# Side-chain changes in a minibinder against an Hsp90 activator homologue

The target is the Activator of Hsp90 ATPase homologue 1/2-like C-terminal domain-containing protein from Bacillales.

Target sequence: MTSFLFYKKEMISLNTQSNKNAVVVYNFNISSDKVFEAWIDPDKVMKWMFPKGDIQRVEIDRSVGGSFSFVDLREGKEIDHRGEYLEIERPKRLVFTWGIPKETPDAARVNIDIVSIKAGCELTLTHELLPDWSDFAPQTEQAWRNMLEAMDKVLS

Starting minibinder: GEMTAIEMDRELRRLAAVAGPDDADEVREFYREMKRRFPGLFGNDDSDESDDAFLARLAESARRDAQ

This is the structural model for those sequences.
Amino acid sequence: MTSFLFYKKEMISLNTQSNKNAVVVYNFNISSDKVFEAWIDPDKVMKWMFPKGDIQRVEIDRSVGGSFSFVDLREGKEIDHRGEYLEIERPKRLVFTWGIPKETPDAARVNIDIVSIKAGCELTLTHELLPDWSDFAPQTEQAWRNMLEAMDKVLS
Amino acid sequence: GEMTAIEMDRELRRLAAVAGPDDADEVREFYREMKRRFPGLFGNDDSDESDDAFLARLAESARRDAQ
């Protein structure tokens, strides 16, 4: 598995050297278990993902190495967001890749960290942007914040 | 033929870095074409930032990086 180790090393190195992170912190008055499951339950994802779009289909293989496809319709065009789950540690950590392969072979790494707090939980989302995408960090943060606000409404 | 999404992003940064006052429409039109071709990557459907605000911020960043 020399190629696999090489890819992981280079991906980690690129992430730490020149990447810009889009970071969102969101407090839920909802248990960490429920917030975590909303990311990998297709019935929940159908309700909260892409609140400004028109989500059409959700497919999830909820295992490490499993993939997902989230299709929304925007201005008459279907956008197929795809990724692979890299880490699944219920209820505290989810890591996946995130891309639009019809538009670019590039993919980002998204980290979800959830910590139980007195009234519910605190979710930290870190979307690791490759250097060429770094100017999009503010839009990326706003997009995820809008999605997390939609999740909060669905789960509340 | 066709430019990739990353090639268009790089070209947008290049145009923004060298744009003078009279080039604003050219930069805006290029960004509009990027969004038409790559609506998932560059679509402004989940953000409150206007195109002009983004392009102004991009120009500042691109000029700084060109130094």

All structures and binding outcomes here are computed predictions, not laboratory measurements.

## Design 1

Q: The starting minibinder is the first template, the design to beat. What does R57A, in helix 3, do?

A: The design ranks far worse, with no reliable placement on the target. In the template, Arg57 hydrogen-bonds to target Gln139 and the backbone of Asp135, and rests against Pro138. Alanine lacks both the reach and the polar tip, which probably explains the loss.

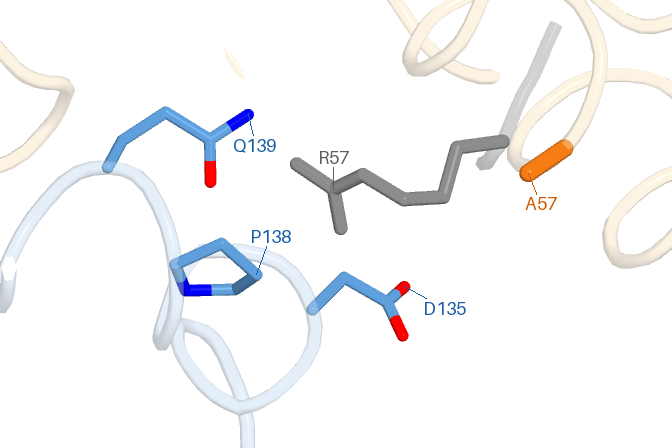
R57A beside target Asp135, Pro138 and Gln139, with the old side chain gray, the new one orange and target residues blue. Only one of the repeated predictions is pictured each time, with dashes for its possible hydrogen bonds; only those that persist from model to model count as bonds in the text.

## Design 2

Q: How does R36K, in helix 2, compare?

A: It ranks about the same, so the template stays. Arg36 makes a backbone hydrogen bond with target Lys77, which Lys36 only grazes. Elsewhere, binder Asp48 gains contact with target Gln142, and binder Arg57 loses its bond to Gln139. Neither lost bond appears essential.

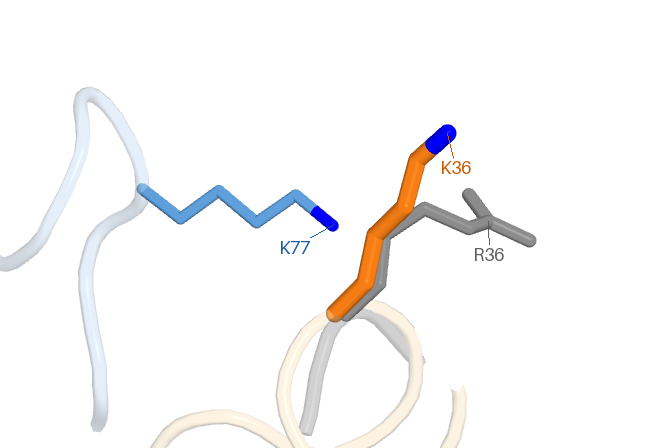
R36K beside target Lys77.

## Design 3

Q: What follows from the loop changes F38L and S47N, with F54M in helix 3?

A: Predicted affinity falls sharply, and the binding position becomes uncertain. In the template, Phe38 lies against target Glu103, Ser47 against Gln139, and Phe54 against Asp135, Phe136 and Gln139. Removing the aromatic rings may weaken packing, but no single change can be blamed.

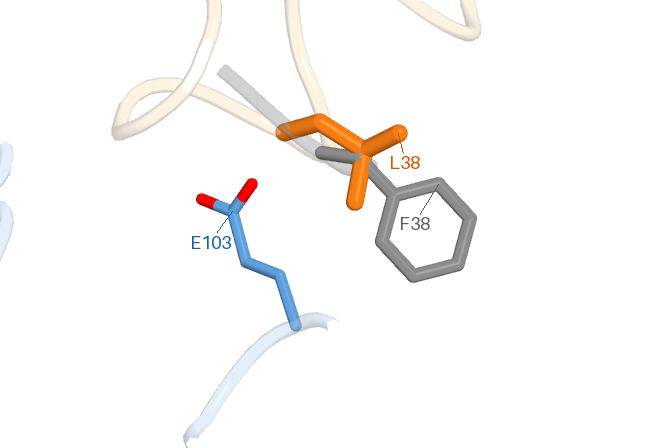
F38L, overlaid on the template's pose, near target Glu103.

## Design 4

Q: What about F38R alone?

A: This ranks far worse and yields no dependable complex. Arginine might seem a natural partner for target Glu103, but Phe38 meets that residue through packing. A flexible, charged chain is probably a poor substitute for the flat ring.

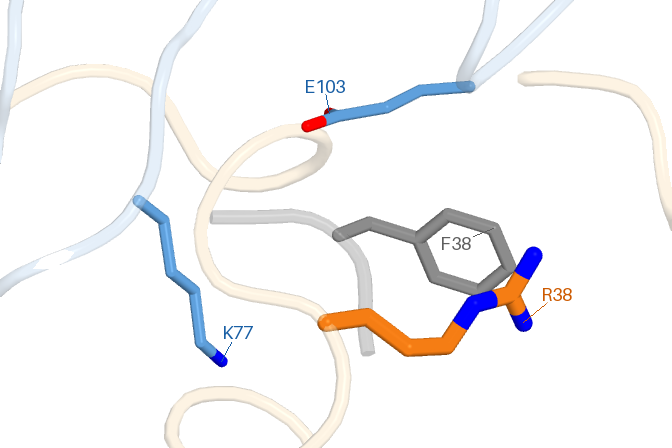
F38R, overlaid on the template's pose, near target Lys77 and Glu103.

## Design 5

Q: How does F54Q fare?

A: It is expected to reduce affinity greatly, and the binder cannot be placed with confidence. Phe54 offers a broad nonpolar face to target Asp135, Phe136 and Gln139. Glutamine is smaller and polar, so it likely covers this patch poorly.

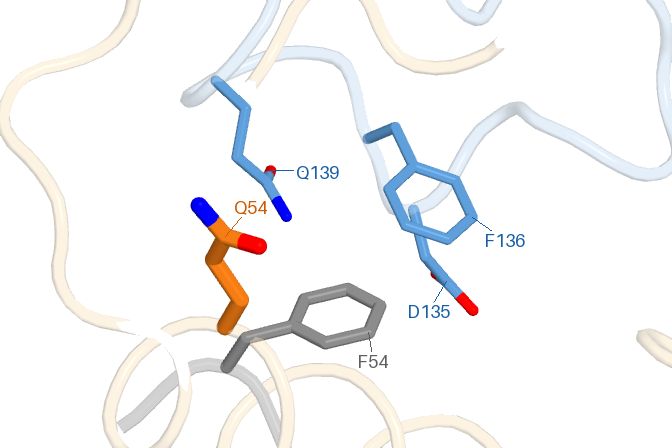
F54Q beside target Asp135, Phe136 and Gln139.

## Design 6

Q: What happens with A5D in helix 1, R36Q, and L41M in the loop?

A: The combination ranks far worse, leaving the docking unresolved. Template Ala5 just brushes target Glu103 and Trp133, while Leu41 nestles against Ile100, Glu103 and Thr104. An aspartate near Glu103 could be repelled, though the other changes may matter as much.

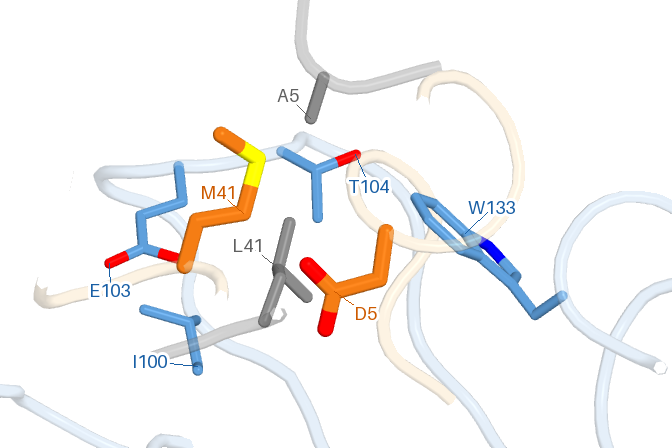
L41M and A5D, overlaid on the template's pose, near target Ile100, Glu103, Thr104 and Trp133.

## Design 7

Q: Where does the loop change D46E, paired with F54W, rank?

A: It ranks worse, without a trustworthy pose. Template Asp46 forms a salt bridge with target Arg74, touches Ala143 and makes a backbone hydrogen bond with Asn146. Both changes keep the chemical class but add size, so either might disturb a close fit.

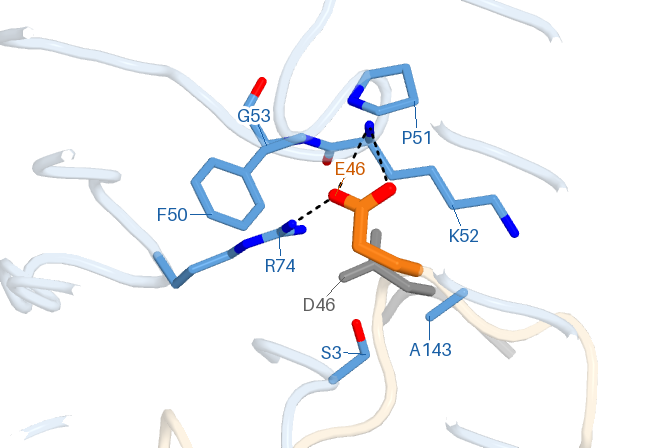
D46E among target residues including Lys52, Arg74 and Ala143.

## Design 8

Q: What is the effect of I6M in helix 1, R36T, and L58G in helix 3?

A: A large drop in affinity is predicted, and no convincing complex emerges. Template Ile6 sits against target Asp132 and Trp133, and Leu58 against Asp135. Glycine removes a packing side chain and tends to destabilize helices, but its share of the loss is unknown.

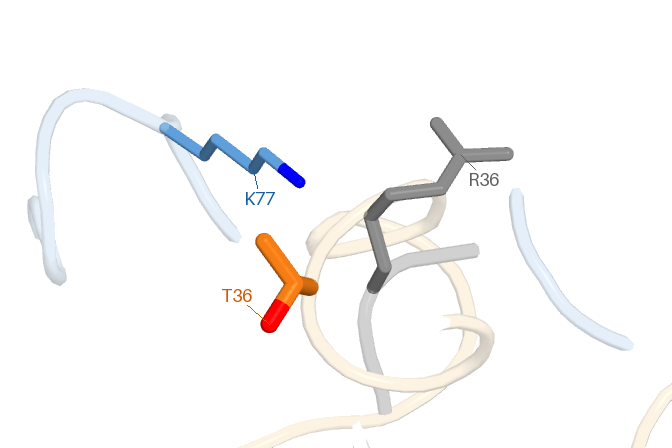
R36T, overlaid on the template's pose, near target Lys77.

## Design 9

Q: How do R13N in helix 1, R36Q and L58F perform together?

A: They rank far worse, and the arrangement on the target is unclear. Neutral asparagine cannot keep Arg13's salt bridge with target Asp135, and phenylalanine adds bulk where Leu58 meets the same residue. Either could hurt, as could R36Q.

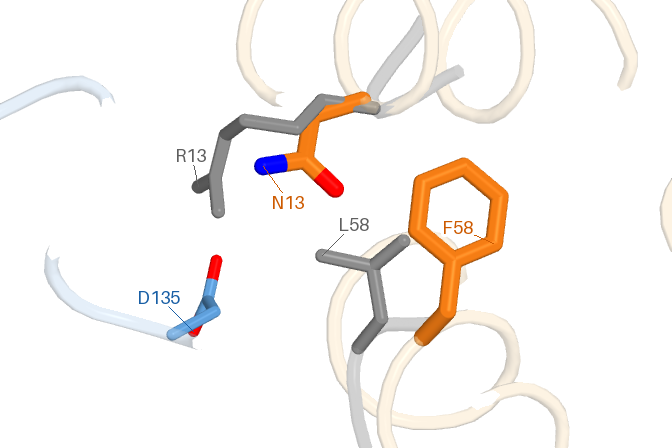
R13N and L58F, overlaid on the template's pose, near target Asp135.

## Design 10

Q: What does F42H, in the loop, do?

A: It ranks better and becomes the template. His42 keeps phenylalanine's packing on target Trp133 and Phe136 and adds a backbone hydrogen bond with Thr140. Binder Ala5 and Leu41 also settle against Trp133, although Leu41 leaves target Ile100. The smaller, more polar ring may let the loop seat more comfortably.

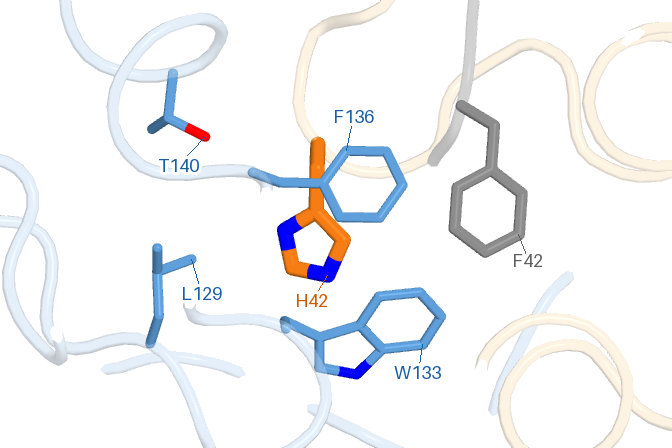
F42H, with the earlier binder overlaid on the new pose, near target Leu129, Trp133, Phe136 and Thr140.

## Design 11

Q: How does L58M compare with this template?

A: It ranks far worse, and the prediction offers no firm placement. Methionine is hydrophobic like leucine, but longer and unbranched. Leucine's shape may matter against target Asp135 or within the binder's fold, though the contacts do not explain so large a loss.

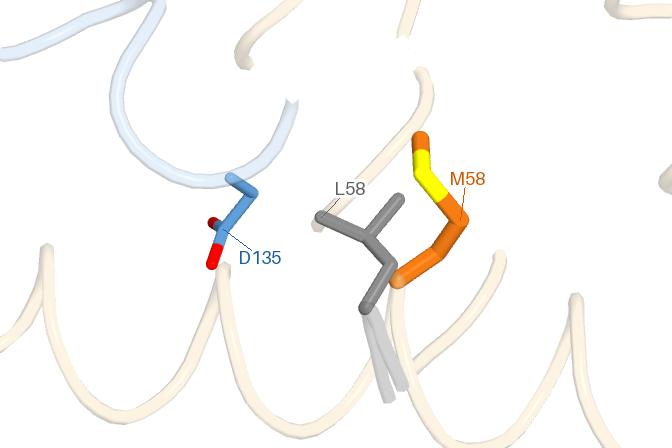
L58M, overlaid on the template's pose, near target Asp135.

## Design 12

Q: What comes of D9V, in helix 1?

A: The change is expected to enhance affinity and is carried forward. Asp9 touches target Trp133 but puts a negative charge close to Asp132. Val9 removes that charge and packs against both Trp133 and Phe136. Less repulsion and more nonpolar contact probably both help.

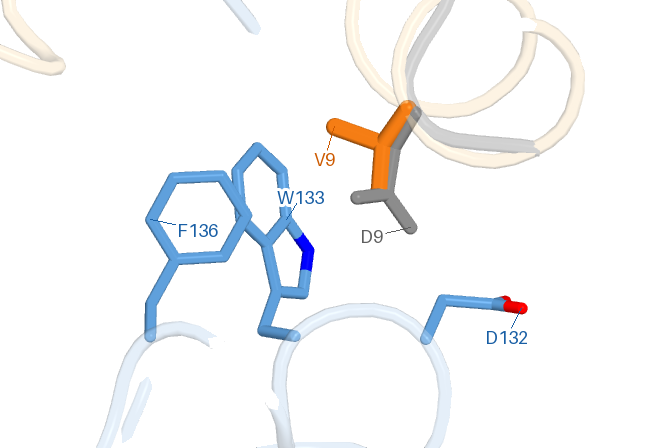
D9V beside target Asp132, Trp133 and Phe136.

## Design 13

Q: What is the result of I6V with F38Y?

A: The pair ranks better, and both enter the template. The shorter Val6 only skims target Asp132 and Trp133, where isoleucine packed, while Tyr38 keeps a ring against Glu103. Binder Asp48 loses its salt bridge with target Lys52. These contacts do not account for the gain.

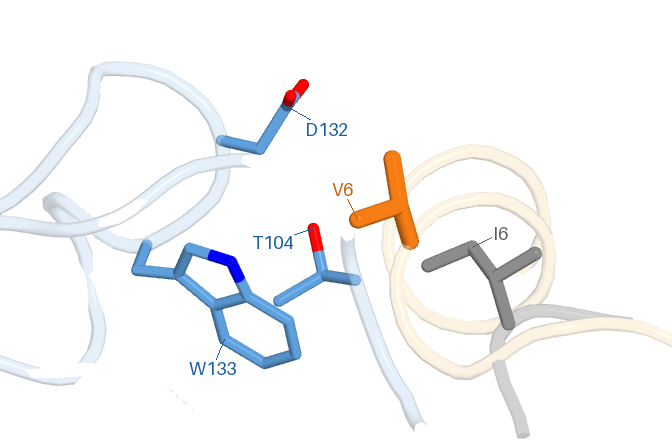
I6V beside target Thr104, Asp132 and Trp133.

## Design 14

Q: How do M34F in helix 2, Y38F and L41A fare?

A: Predicted affinity is essentially unchanged, so none is kept. Met34 touches target Trp133, whereas Phe34 also reaches Phe136. Phe38 stays against target Glu103. Ala41 keeps leucine's contact with Trp133 and makes a backbone hydrogen bond with Glu103. Gains and losses may cancel, but leucine is evidently dispensable in this combination.

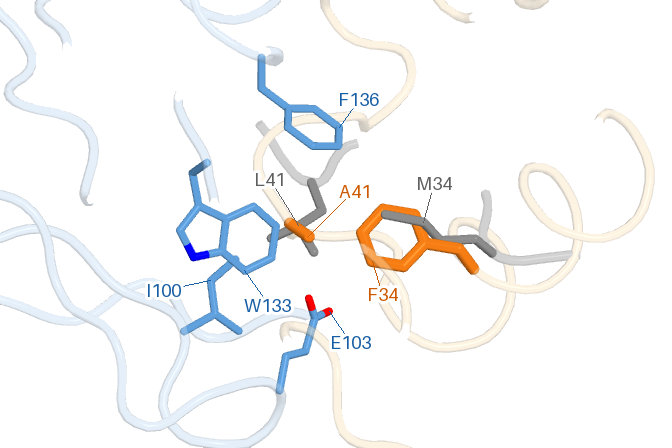
L41A and M34F near target Ile100, Glu103, Trp133 and Phe136.

## Design 15

Q: What does S47D do?

A: It ranks worse, and the template stands. Ser47 rests on target Gln139, but Asp47 only brushes Lys52, Gln142 and Asn146. The binder shifts, and its Asp46 loses the salt bridge with target Arg74 and contact with Ala143. Another negative charge may unsettle this already acidic loop.

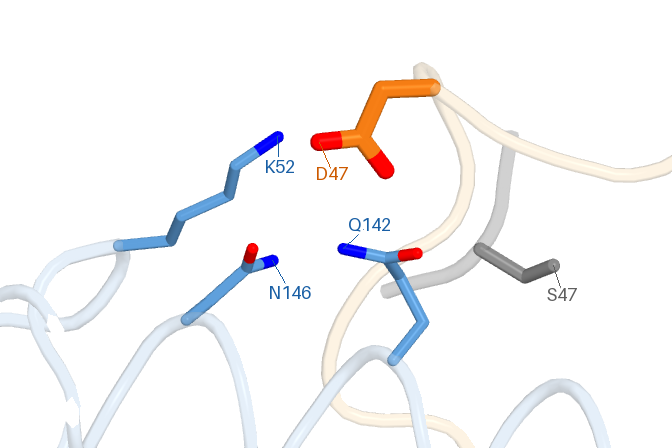
S47D, with the earlier binder overlaid on the new pose, near target Lys52, Gln142 and Asn146.

## Design 16

Q: What happens when M34F and Y38F join the loop change D48Y?

A: This ranks better and takes over as the template. Asp48 hardly reaches target Gln142, while Tyr48 lies against both Pro138 and Gln142. Phe34 spans target Trp133 and Phe136, and Phe38 remains on Glu103. The binder shifts, bringing its Pro39 and Leu41 against Glu103 and breaking Asp46's salt bridge with target Arg74, so that bridge is not essential. Tyrosine's broad face plausibly helps, but D48Y is never tried alone.

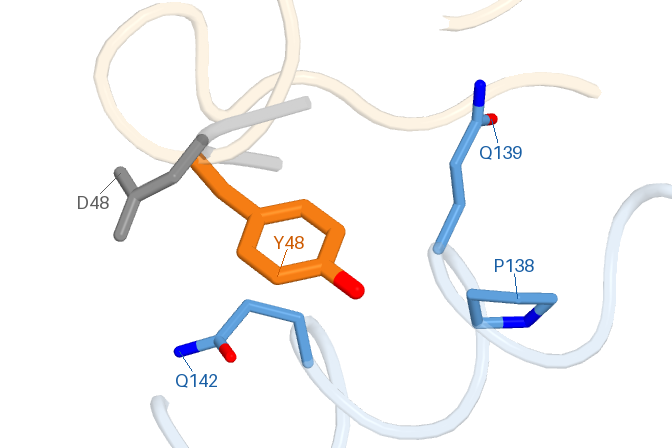
D48Y beside target Pro138, Gln139 and Gln142.

## The resulting minibinder

Design 16 is the best overall, ranking far better than the start with a confidently predicted interface. It carries I6V, D9V, M34F, F42H and D48Y, with position 38 back at phenylalanine.

Final sequence: GEMTAVEMVRELRRLAAVAGPDDADEVREFYREFKRRFPGLHGNDDSYESDDAFLARLAESARRDAQ

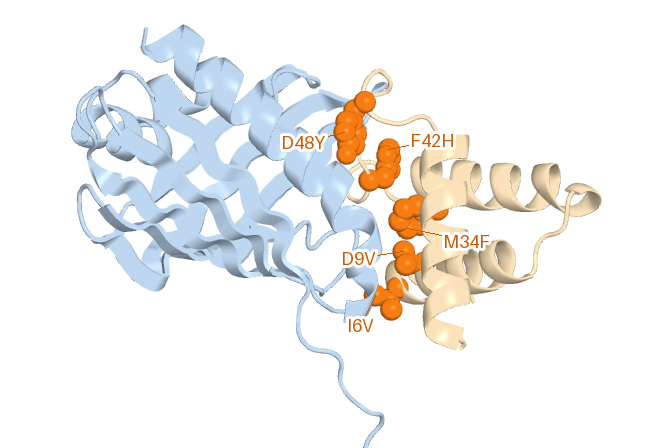
The final complex, with the target pale blue, the binder pale orange and side chains that differ from the start as orange spheres.

## What the predictions favor

Target Trp133 and Phe136 favor nonpolar cover, supplied by binder Val9, Phe34 and Phe54, with Ala5, Val6 and Leu41 alongside. Avoid an acid at position 9, near target Asp132, and keep phenylalanine at 54. Histidine is preferred to phenylalanine at 42, although it is not among the final model's main contacts.

Target Asp132 and Asp135 pair with positive charges, binder Arg10 and Arg13. Binder Arg57, Leu58 and Ser61 also gather around Asp135. Keep the long, hydrogen-bonding arginine at 57 and the leucine at 58, where even methionine is predicted to be costly.

In the binder's loop, the predictions favor phenylalanine or tyrosine at 38 against target Glu103, and disfavor arginine. Binder Gly40 and Leu41 hold Glu103 through backbone hydrogen bonds, and Asp45 pairs with target Lys52. Avoid aspartate at 47. Tyrosine at 48 appears to suit target Pro138 and Gln142, though it is only seen alongside other changes.